# Mutational analysis of a minibinder against a C1q domain-containing protein

The target is a C1q domain-containing protein from Bacillaceae.

Target sequence (possibly a single domain of the protein): MRTKNVKPYTYGSLYKQDHPDDGILPIIAGNLVNFNIAGPYQNTRPNVATNRITVFKSGVYHITANVSVILEEEQFAEFTINLSSNKSEPHPLVGSIFDVNGISIITGTTVQSFLNAGDEVGIYIAKAFAPGDKPLKYNRAALTLFLLDEFLKN

Starting minibinder sequence: SSLEERLEALLAELSDDEAGNLRTLVKGIRDGDSLLAEEAADVLIDEMDKNKASADAVEQTIEIVRRQGEKSGQDVEEILEKFREFLEEVRN

Here is the predicted structure of the unmutated complex.
Amino acid sequence: MRTKNVKPYTYGSLYKQDHPDDGILPIIAGNLVNFNIAGPYQNTRPNVATNRITVFKSGVYHITANVSVILEEEQFAEFTINLSSNKSEPHPLVGSIFDVNGISIITGTTVQSFLNAGDEVGIYIAKAFAPGDKPLKYNRAALTLFLLDEFLKN
Amino acid sequence: SSLEERLEALLAELSDDEAGNLRTLVKGIRDGDSLLAEEAADVLIDEMDKNKASADAVEQTIEIVRRQGEKSGQDVEEILEKFREFLEEVRN
Repeated sequence: MRTKNVKPYTYGSLYKQDHPDDGILPIIAGNLVNFNIAGPYQNTRPNVATNRITVFKSGVYHITANVSVILEEEQFAEFTINLSSNKSEPHPLVGSIFDVNGISIITGTTVQSFLNAGDEVGIYIAKAFAPGDKPLKYNRAALTLFLLDEFLKN
Repeated sequence: SSLEERLEALLAELSDDEAGNLRTLVKGIRDGDSLLAEEAADVLIDEMDKNKASADAVEQTIEIVRRQGEKSGQDVEEILEKFREFLEEVRN
């Protein structure tokens, strides 16, 4: 007998935790931010192997992303929260651009966006500028989401 | 291919949410991501139950899961048992 038809909450989370010896990663434009911890989840699937959270319910989500960056004075990085969908090419969610110039800091943003069942979100590294060959770096990150409103139509 | 044709035919009969989760289930099996496939199956069953899916739709899902498992060399018996139990409920 099936007992799994009442799960009122939908949420998911991915984290990258700092580790002194090997927790620092390069910021490379065109890549997703890497995560190493799947946090709490229900009716979603956070996946450290793909660095994305899959949602299983359609509706409006509250989505928060942040990255702790280690930049030198002349360096610049820009991130977005990207939607991967079966219906369109991957693209940034509206309002999801966040950036940092020349300073080591935590940068991030929060958006609300409609997601369809099967959609995936990740943190995309949109730009990385470093004069010379000095790498831009990050050590911590978080991506979290939860469903605000389930949108069902007959 | 017969599998791809069966999948598209079933997707056309399902709600958008059911279709999205069926695609996720198939992707999980194809990629050998057993956790993704198992969770997608659980949610798909819940959605099909809420939408009062026909026995035929559940039977088509079973056949797609079985064929994708064979094609991908993945053991899908736990997922098949979830859908077989659901099918018994539907035939009730």

All structures and binding outcomes described here are computed predictions, not measurements.

## Step 1. D17P

Binder D17, in helix 2, hydrogen-bonds to target S58 and rests against target A117. With proline in its place, the design ranks worse, and the starting sequence remains the baseline. The variant cannot be placed reliably on the target. Proline cannot make the side-chain hydrogen bond and also restricts the backbone, and either effect could be responsible.

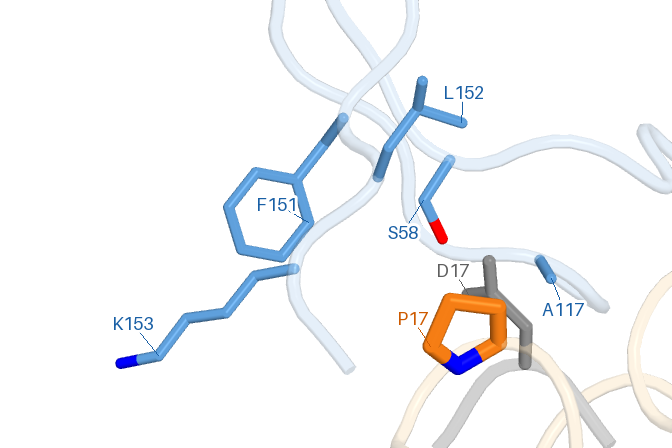
D17P near target S58 and A117, with the old side chain in gray, the new one in orange and target residues in blue. Only one of the repeated predictions is pictured each time, with dashes for its possible hydrogen bonds; the text counts only contacts that most of the models share.

## Step 2. K50R

Binder K50, in helix 3, lies close to another positive residue, target K57. Exchanging it for arginine leaves the ranking about the same, and the mutation is not kept. R50 also sits near target K57, so any repulsion between the two positions presumably persists.

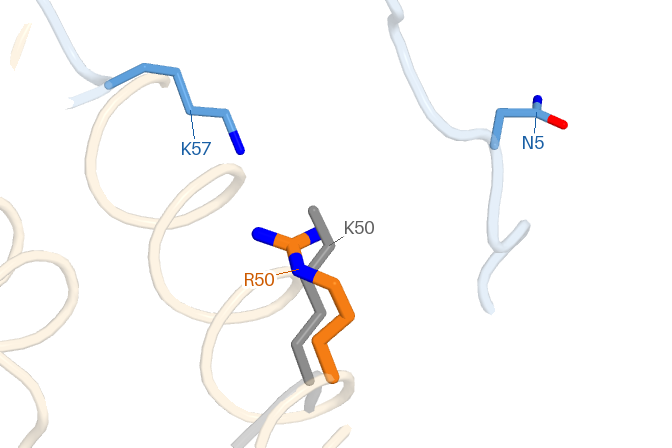
K50R with target N5 and K57.

## Step 3. E39G

Binder E39, in helix 3, lies against the aromatic side chain of target F56. Reducing it to glycine is predicted to strengthen binding greatly, and this variant becomes the baseline.

G39 only grazes target F56, while binder V43 gains contact with target K57 and binder D17 loses contact with target A117. Glycine usually costs helix stability, so the benefit probably comes from removing the glutamate. A charged group is poorly suited to a nonpolar ring, and its absence may let the helix settle more closely against the target.

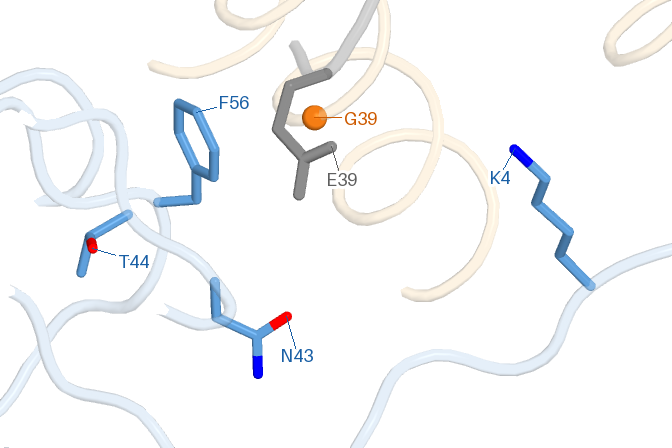
E39G with target N43, T44 and F56.

## Step 4. V43Y/F86Y/E89Q

Binder V43, in helix 3, contacts target F56 and K57. In helix 5, binder F86 leans on target R2, and binder E89 contacts target M1 and forms a salt bridge with that same arginine. The triple mutant ranks worse than the baseline and is dropped.

Y43 contacts target V6 and F56 and hydrogen-bonds to target N43, and binder K27 gains a salt bridge with target E120. However, Y86 makes no lasting contact, Q89 only brushes target K4, and binder I45 and D49 both release target R2. Losing the grip on this arginine likely outweighs the gains, although no single mutation can be blamed.

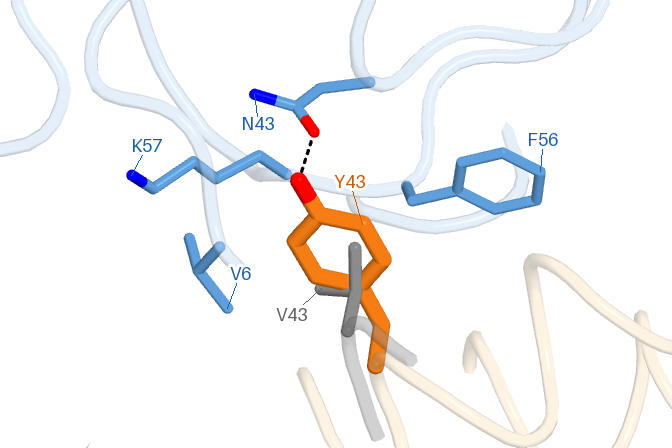
V43Y with target V6, N43, F56 and K57.

## Step 5. N21D

Binder N21, in helix 2, lies against target F56 and hydrogen-bonds to its backbone. Aspartate here is predicted to weaken binding sharply, so N21 stays. No dependable bound arrangement emerges. Aspartate is about the size of asparagine, but it is charged and lacks the amide hydrogen-bond donor, which suggests that this site depends on the neutral amide.

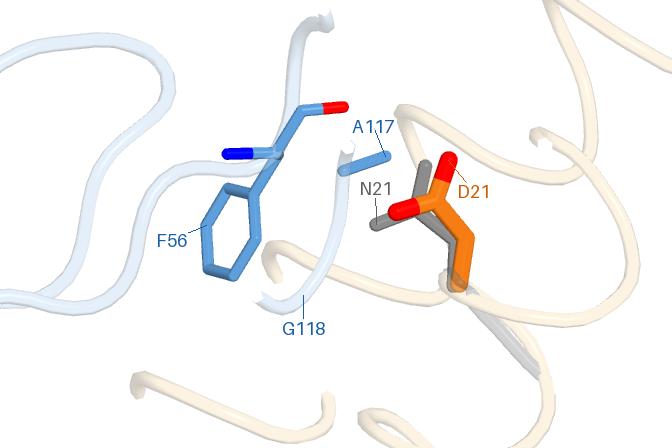
N21D, superimposed on the baseline pose, with target F56, A117 and G118.

## Step 6. D17N/K27R/G39K

In the baseline, binder D17 hydrogen-bonds to target S58, while binder K27 and G39 make glancing contact with target E120 and F56, respectively. The combination ranks far worse and is discarded. Its position on the target is uncertain. Lysine returns a long, charged side chain to the site where removing one helped, making G39K a plausible cause, but the other two mutations may contribute.

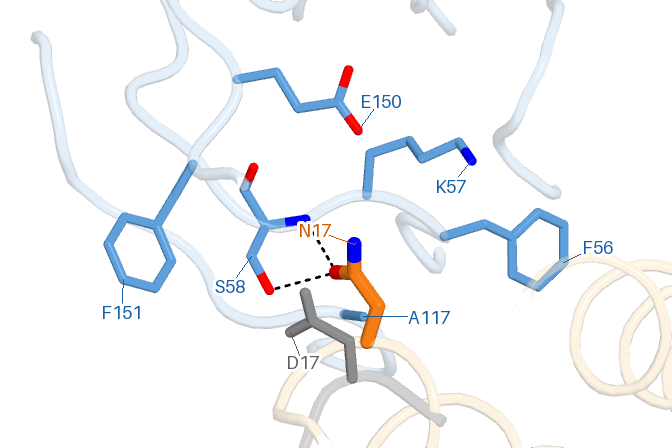
D17N with target F56, K57, S58 and A117.

## Step 7. F86E

The ring of binder F86 rests against target R2. With glutamate substituted, predicted binding is essentially unchanged, and the baseline keeps F86. E86 forms salt bridges with target R2 and K4, and binder D49 gains contact with target K4, but binder I45 loses target R2. The new charge pairs may merely compensate for the lost nonpolar contacts.

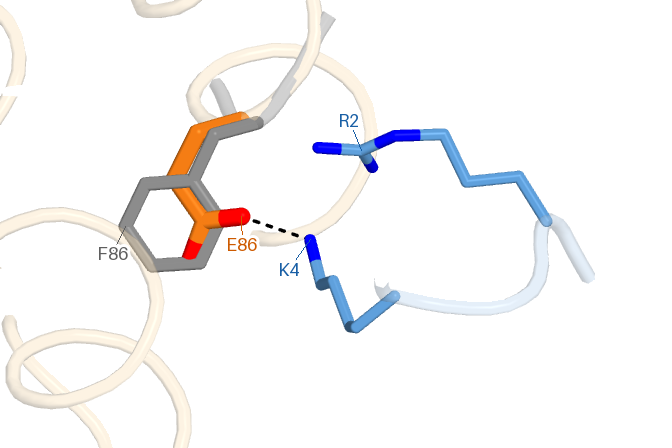
F86E with target R2 and K4.

## Step 8. L35R/D46S/E85Q

Binder L35, in helix 3, lies along target R45. Binder D46 lightly contacts target V6 and K57, and binder E85 skims target M1 and R2. Together, the three mutations are predicted to weaken binding greatly, and none is retained. The modelled complex is too uncertain to assign contacts. L35R would put a positive charge beside target R45, so repulsion is a reasonable explanation, though this step does not isolate it.

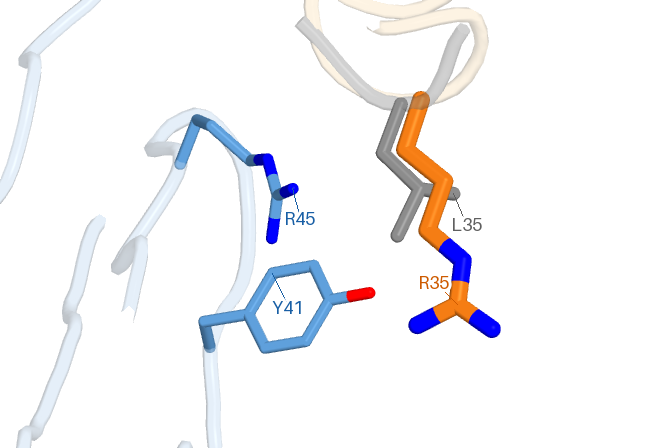
L35R, superimposed on the baseline pose, with target Y41 and R45.

## Step 9. G39W

Binder G39, which has only marginal contact with target F56, is replaced by tryptophan. The variant ranks far worse than the baseline, and glycine is kept. The prediction does not settle on a trustworthy binding mode. Glutamate and tryptophan differ widely in chemistry yet both fare much worse than glycine, suggesting that space at this position matters more than polarity.

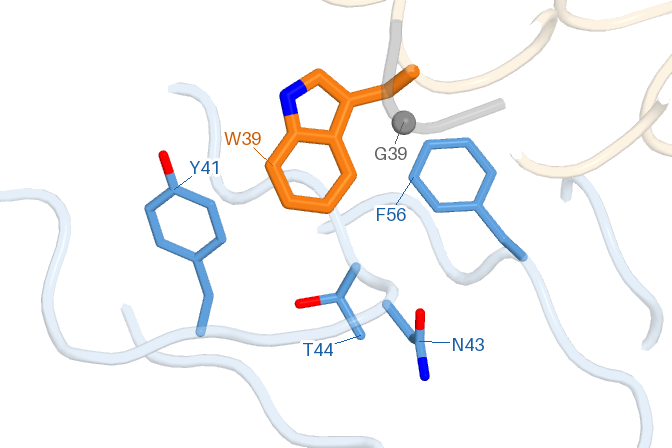
G39W with target Y41, N43, T44 and F56.

## Step 10. N21F/I45K/E89L

Binder N21 hydrogen-bonds to the backbone of target F56, while binder I45 and E89 engage target R2 through nonpolar contact and a salt bridge, respectively. Predicted binding is much weaker with these mutations, and the baseline stands.

The binder has no well-defined placement. Each change has a possible cost: phenylalanine cannot supply the hydrogen bond, lysine brings like charge toward target R2, and leucine cannot form the salt bridge. Their contributions cannot be separated.

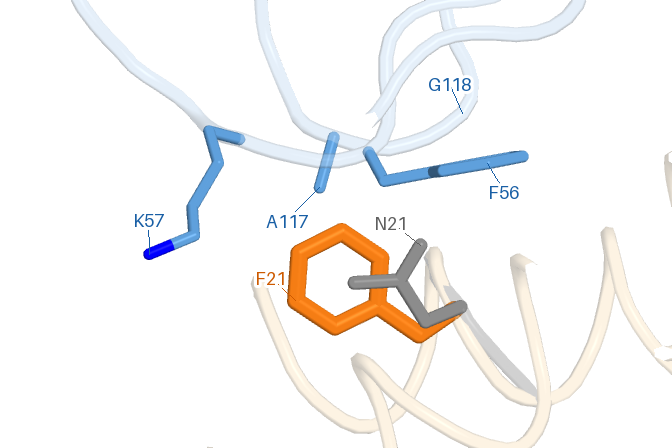
N21F, superimposed on the baseline pose, with target F56, K57, A117 and G118.

## Step 11. A12E/N21L/L35E

Binder A12, in helix 1, has no persistent target contact. Binder N21 bonds to the backbone of target F56, and binder L35 contacts target R45. This variant ranks far worse and is set aside.

E12 remains unengaged, and L21 contacts target F56 and A117 without the hydrogen bond. E35 gains a salt bridge with target R45 and a hydrogen bond to target Y41. Given step 5, loss of the N21 amide is the likeliest cause, and the added polar contacts evidently do not rescue the combination.

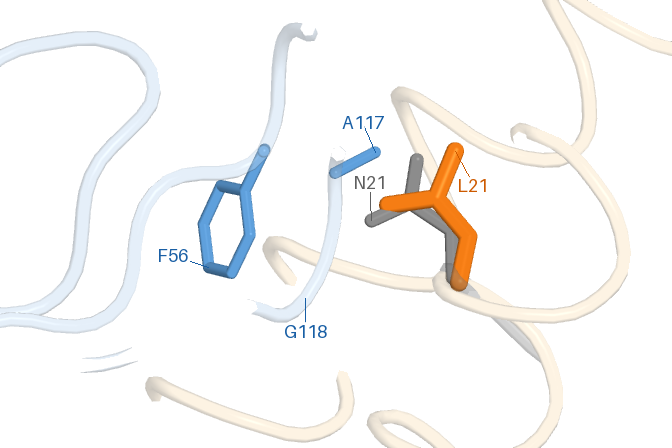
N21L with target F56, A117 and G118.

## Step 12. A40W

Binder A40, in helix 3, sits directly against target F56. Tryptophan at this position is predicted to weaken binding severely and is not adopted. No reliable complex is obtained. A space that fits a methyl group probably cannot take an indole ring without pushing the helix away from the target.

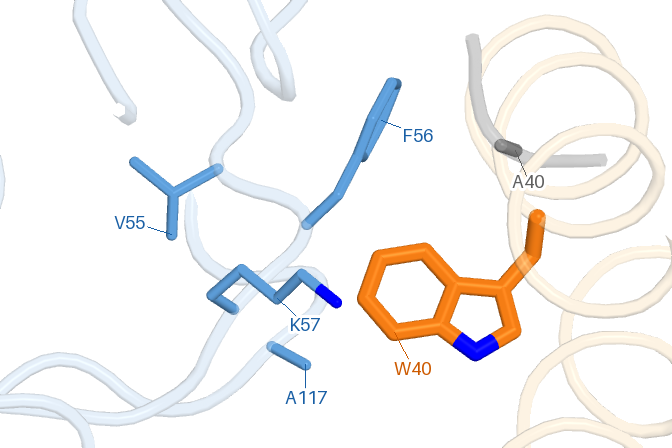
A40W with target V55, F56, K57 and A117.

## Step 13. T24L

Binder T24 contacts target F56 from helix 2. The leucine variant ranks worse, leaving the baseline as it is. L24 keeps that contact and also reaches target T54 and G118, so the contacts alone do not explain the decline. The larger side chain may crowd an already close fit.

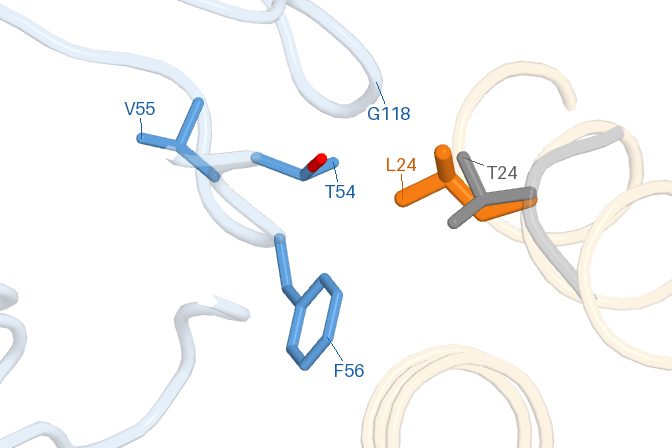
T24L with target T54, V55, F56 and G118.

## Step 14. R6M

Binder R6, in helix 1, makes no sustained contact with the target. Methionine ranks about level with the baseline and is not carried forward. M6 does not engage the target either, consistent with a position outside the interface.

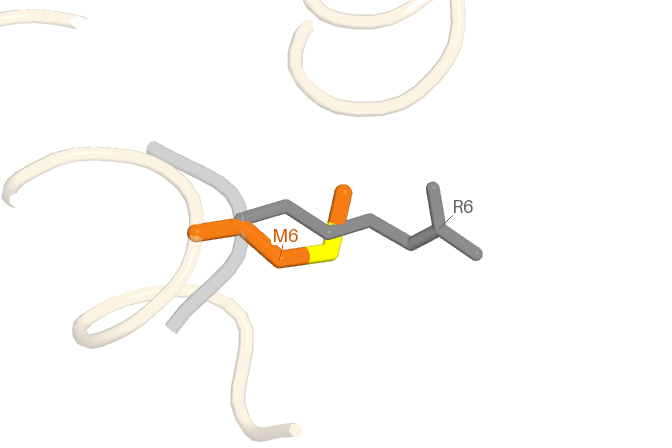
R6M, with no target residue near enough to be drawn.

## Step 15. R6L

The same noncontacting binder residue, R6, is changed to leucine. Predicted binding stays about the same, and the baseline is retained. L6 also lies clear of the target, and the two substitutions together suggest that the positive charge here is dispensable.

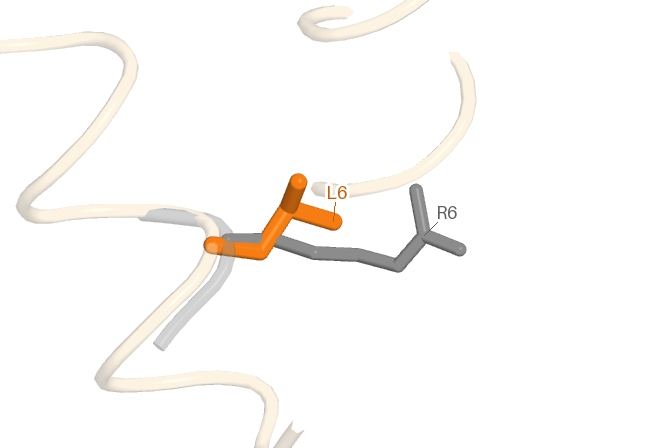
R6L, with no target residue within drawing range.

## Step 16. R6E/L25A/D49E

Binder R6 and L25, in helices 1 and 2, have no regular target contacts. Binder D49, in helix 3, lies against target R2 and forms a salt bridge with it. The triple mutant ranks better, and all three mutations enter the baseline.

E6 and A25 stay out of contact, while E49 preserves the salt bridge. The longer glutamate may reach target R2 with better geometry, but indirect effects of the other mutations on the binder's charge or helix packing are also possible. The gain can be assigned only to the set.

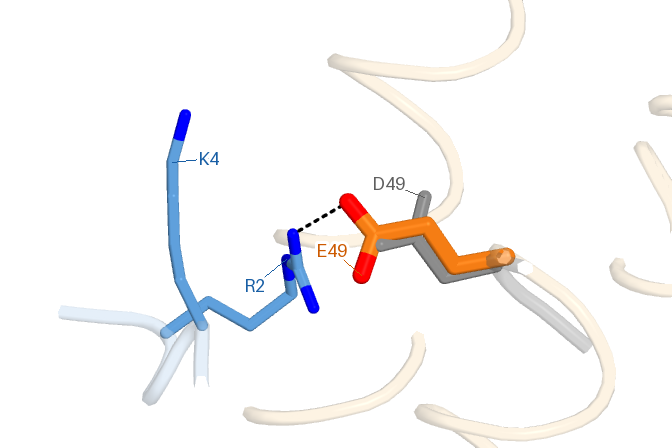
D49E with target R2 and K4.

## Step 17. E77D

Binder E77, in helix 5, has no stable contact with the target. Shortening it to aspartate makes no appreciable difference to the ranking, and the mutation is not kept. D77 carries the same charge and likewise stays off the target, which probably accounts for the neutral result.

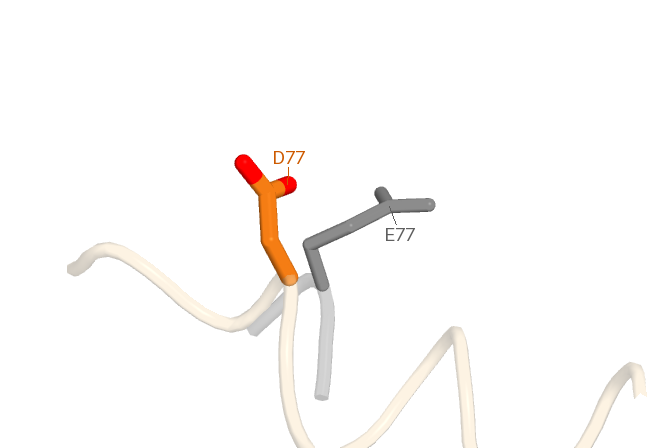
E77D, with no target residue close enough to appear.

## Final design and target preferences

The best design carries R6E/L25A/E39G/D49E, from steps 3 and 16. It ranks far better than the starting design, and its interface is predicted with confidence.

Final sequence: SSLEEELEALLAELSDDEAGNLRTAVKGIRDGDSLLAEGAADVLIDEMEKNKASADAVEQTIEIVRRQGEKSGQDVEEILEKFREFLEEVRN

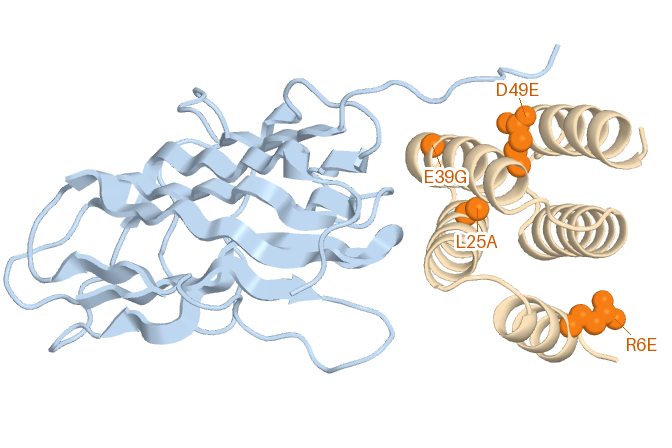
The final complex, with the target in pale blue, the binder in pale orange and side chains that differ from the start as orange spheres.

The predictions favor a close fit around target F56, built from binder N21, T24, L36, A40 and V43. Small side chains suit this region: glycine is the best residue tried at binder position 39, alanine is preferred to tryptophan at 40, and threonine to leucine at 24. Binder position 21 favors asparagine, probably for its hydrogen bond to the target backbone. Binder D17 adds a hydrogen bond to target S58.

Two target arginines provide the other main contacts. Target R45 meets the nonpolar binder residues L35 and L36 and pairs with binder D33, which also hydrogen-bonds to target N47. Target R2 is held by salt bridges from binder E49 and E89, a hydrogen bond from binder E85 to its backbone, and nonpolar contacts from binder I45 and F86, the last of which can also be glutamate. A mixture of acidic and nonpolar side chains appears to suit both arginines, although the evidence comes mostly from combined mutations.

The predictions disfavor added bulk near target F56, loss of the amide at binder position 21 and proline at binder position 17. Less certainly, they disfavor placing positive charges beside either arginine or removing the acidic partners of target R2. Additional contacts do not by themselves improve the ranking, so the favored binder first leaves room for target F56 and keeps the hydrogen bond to its backbone.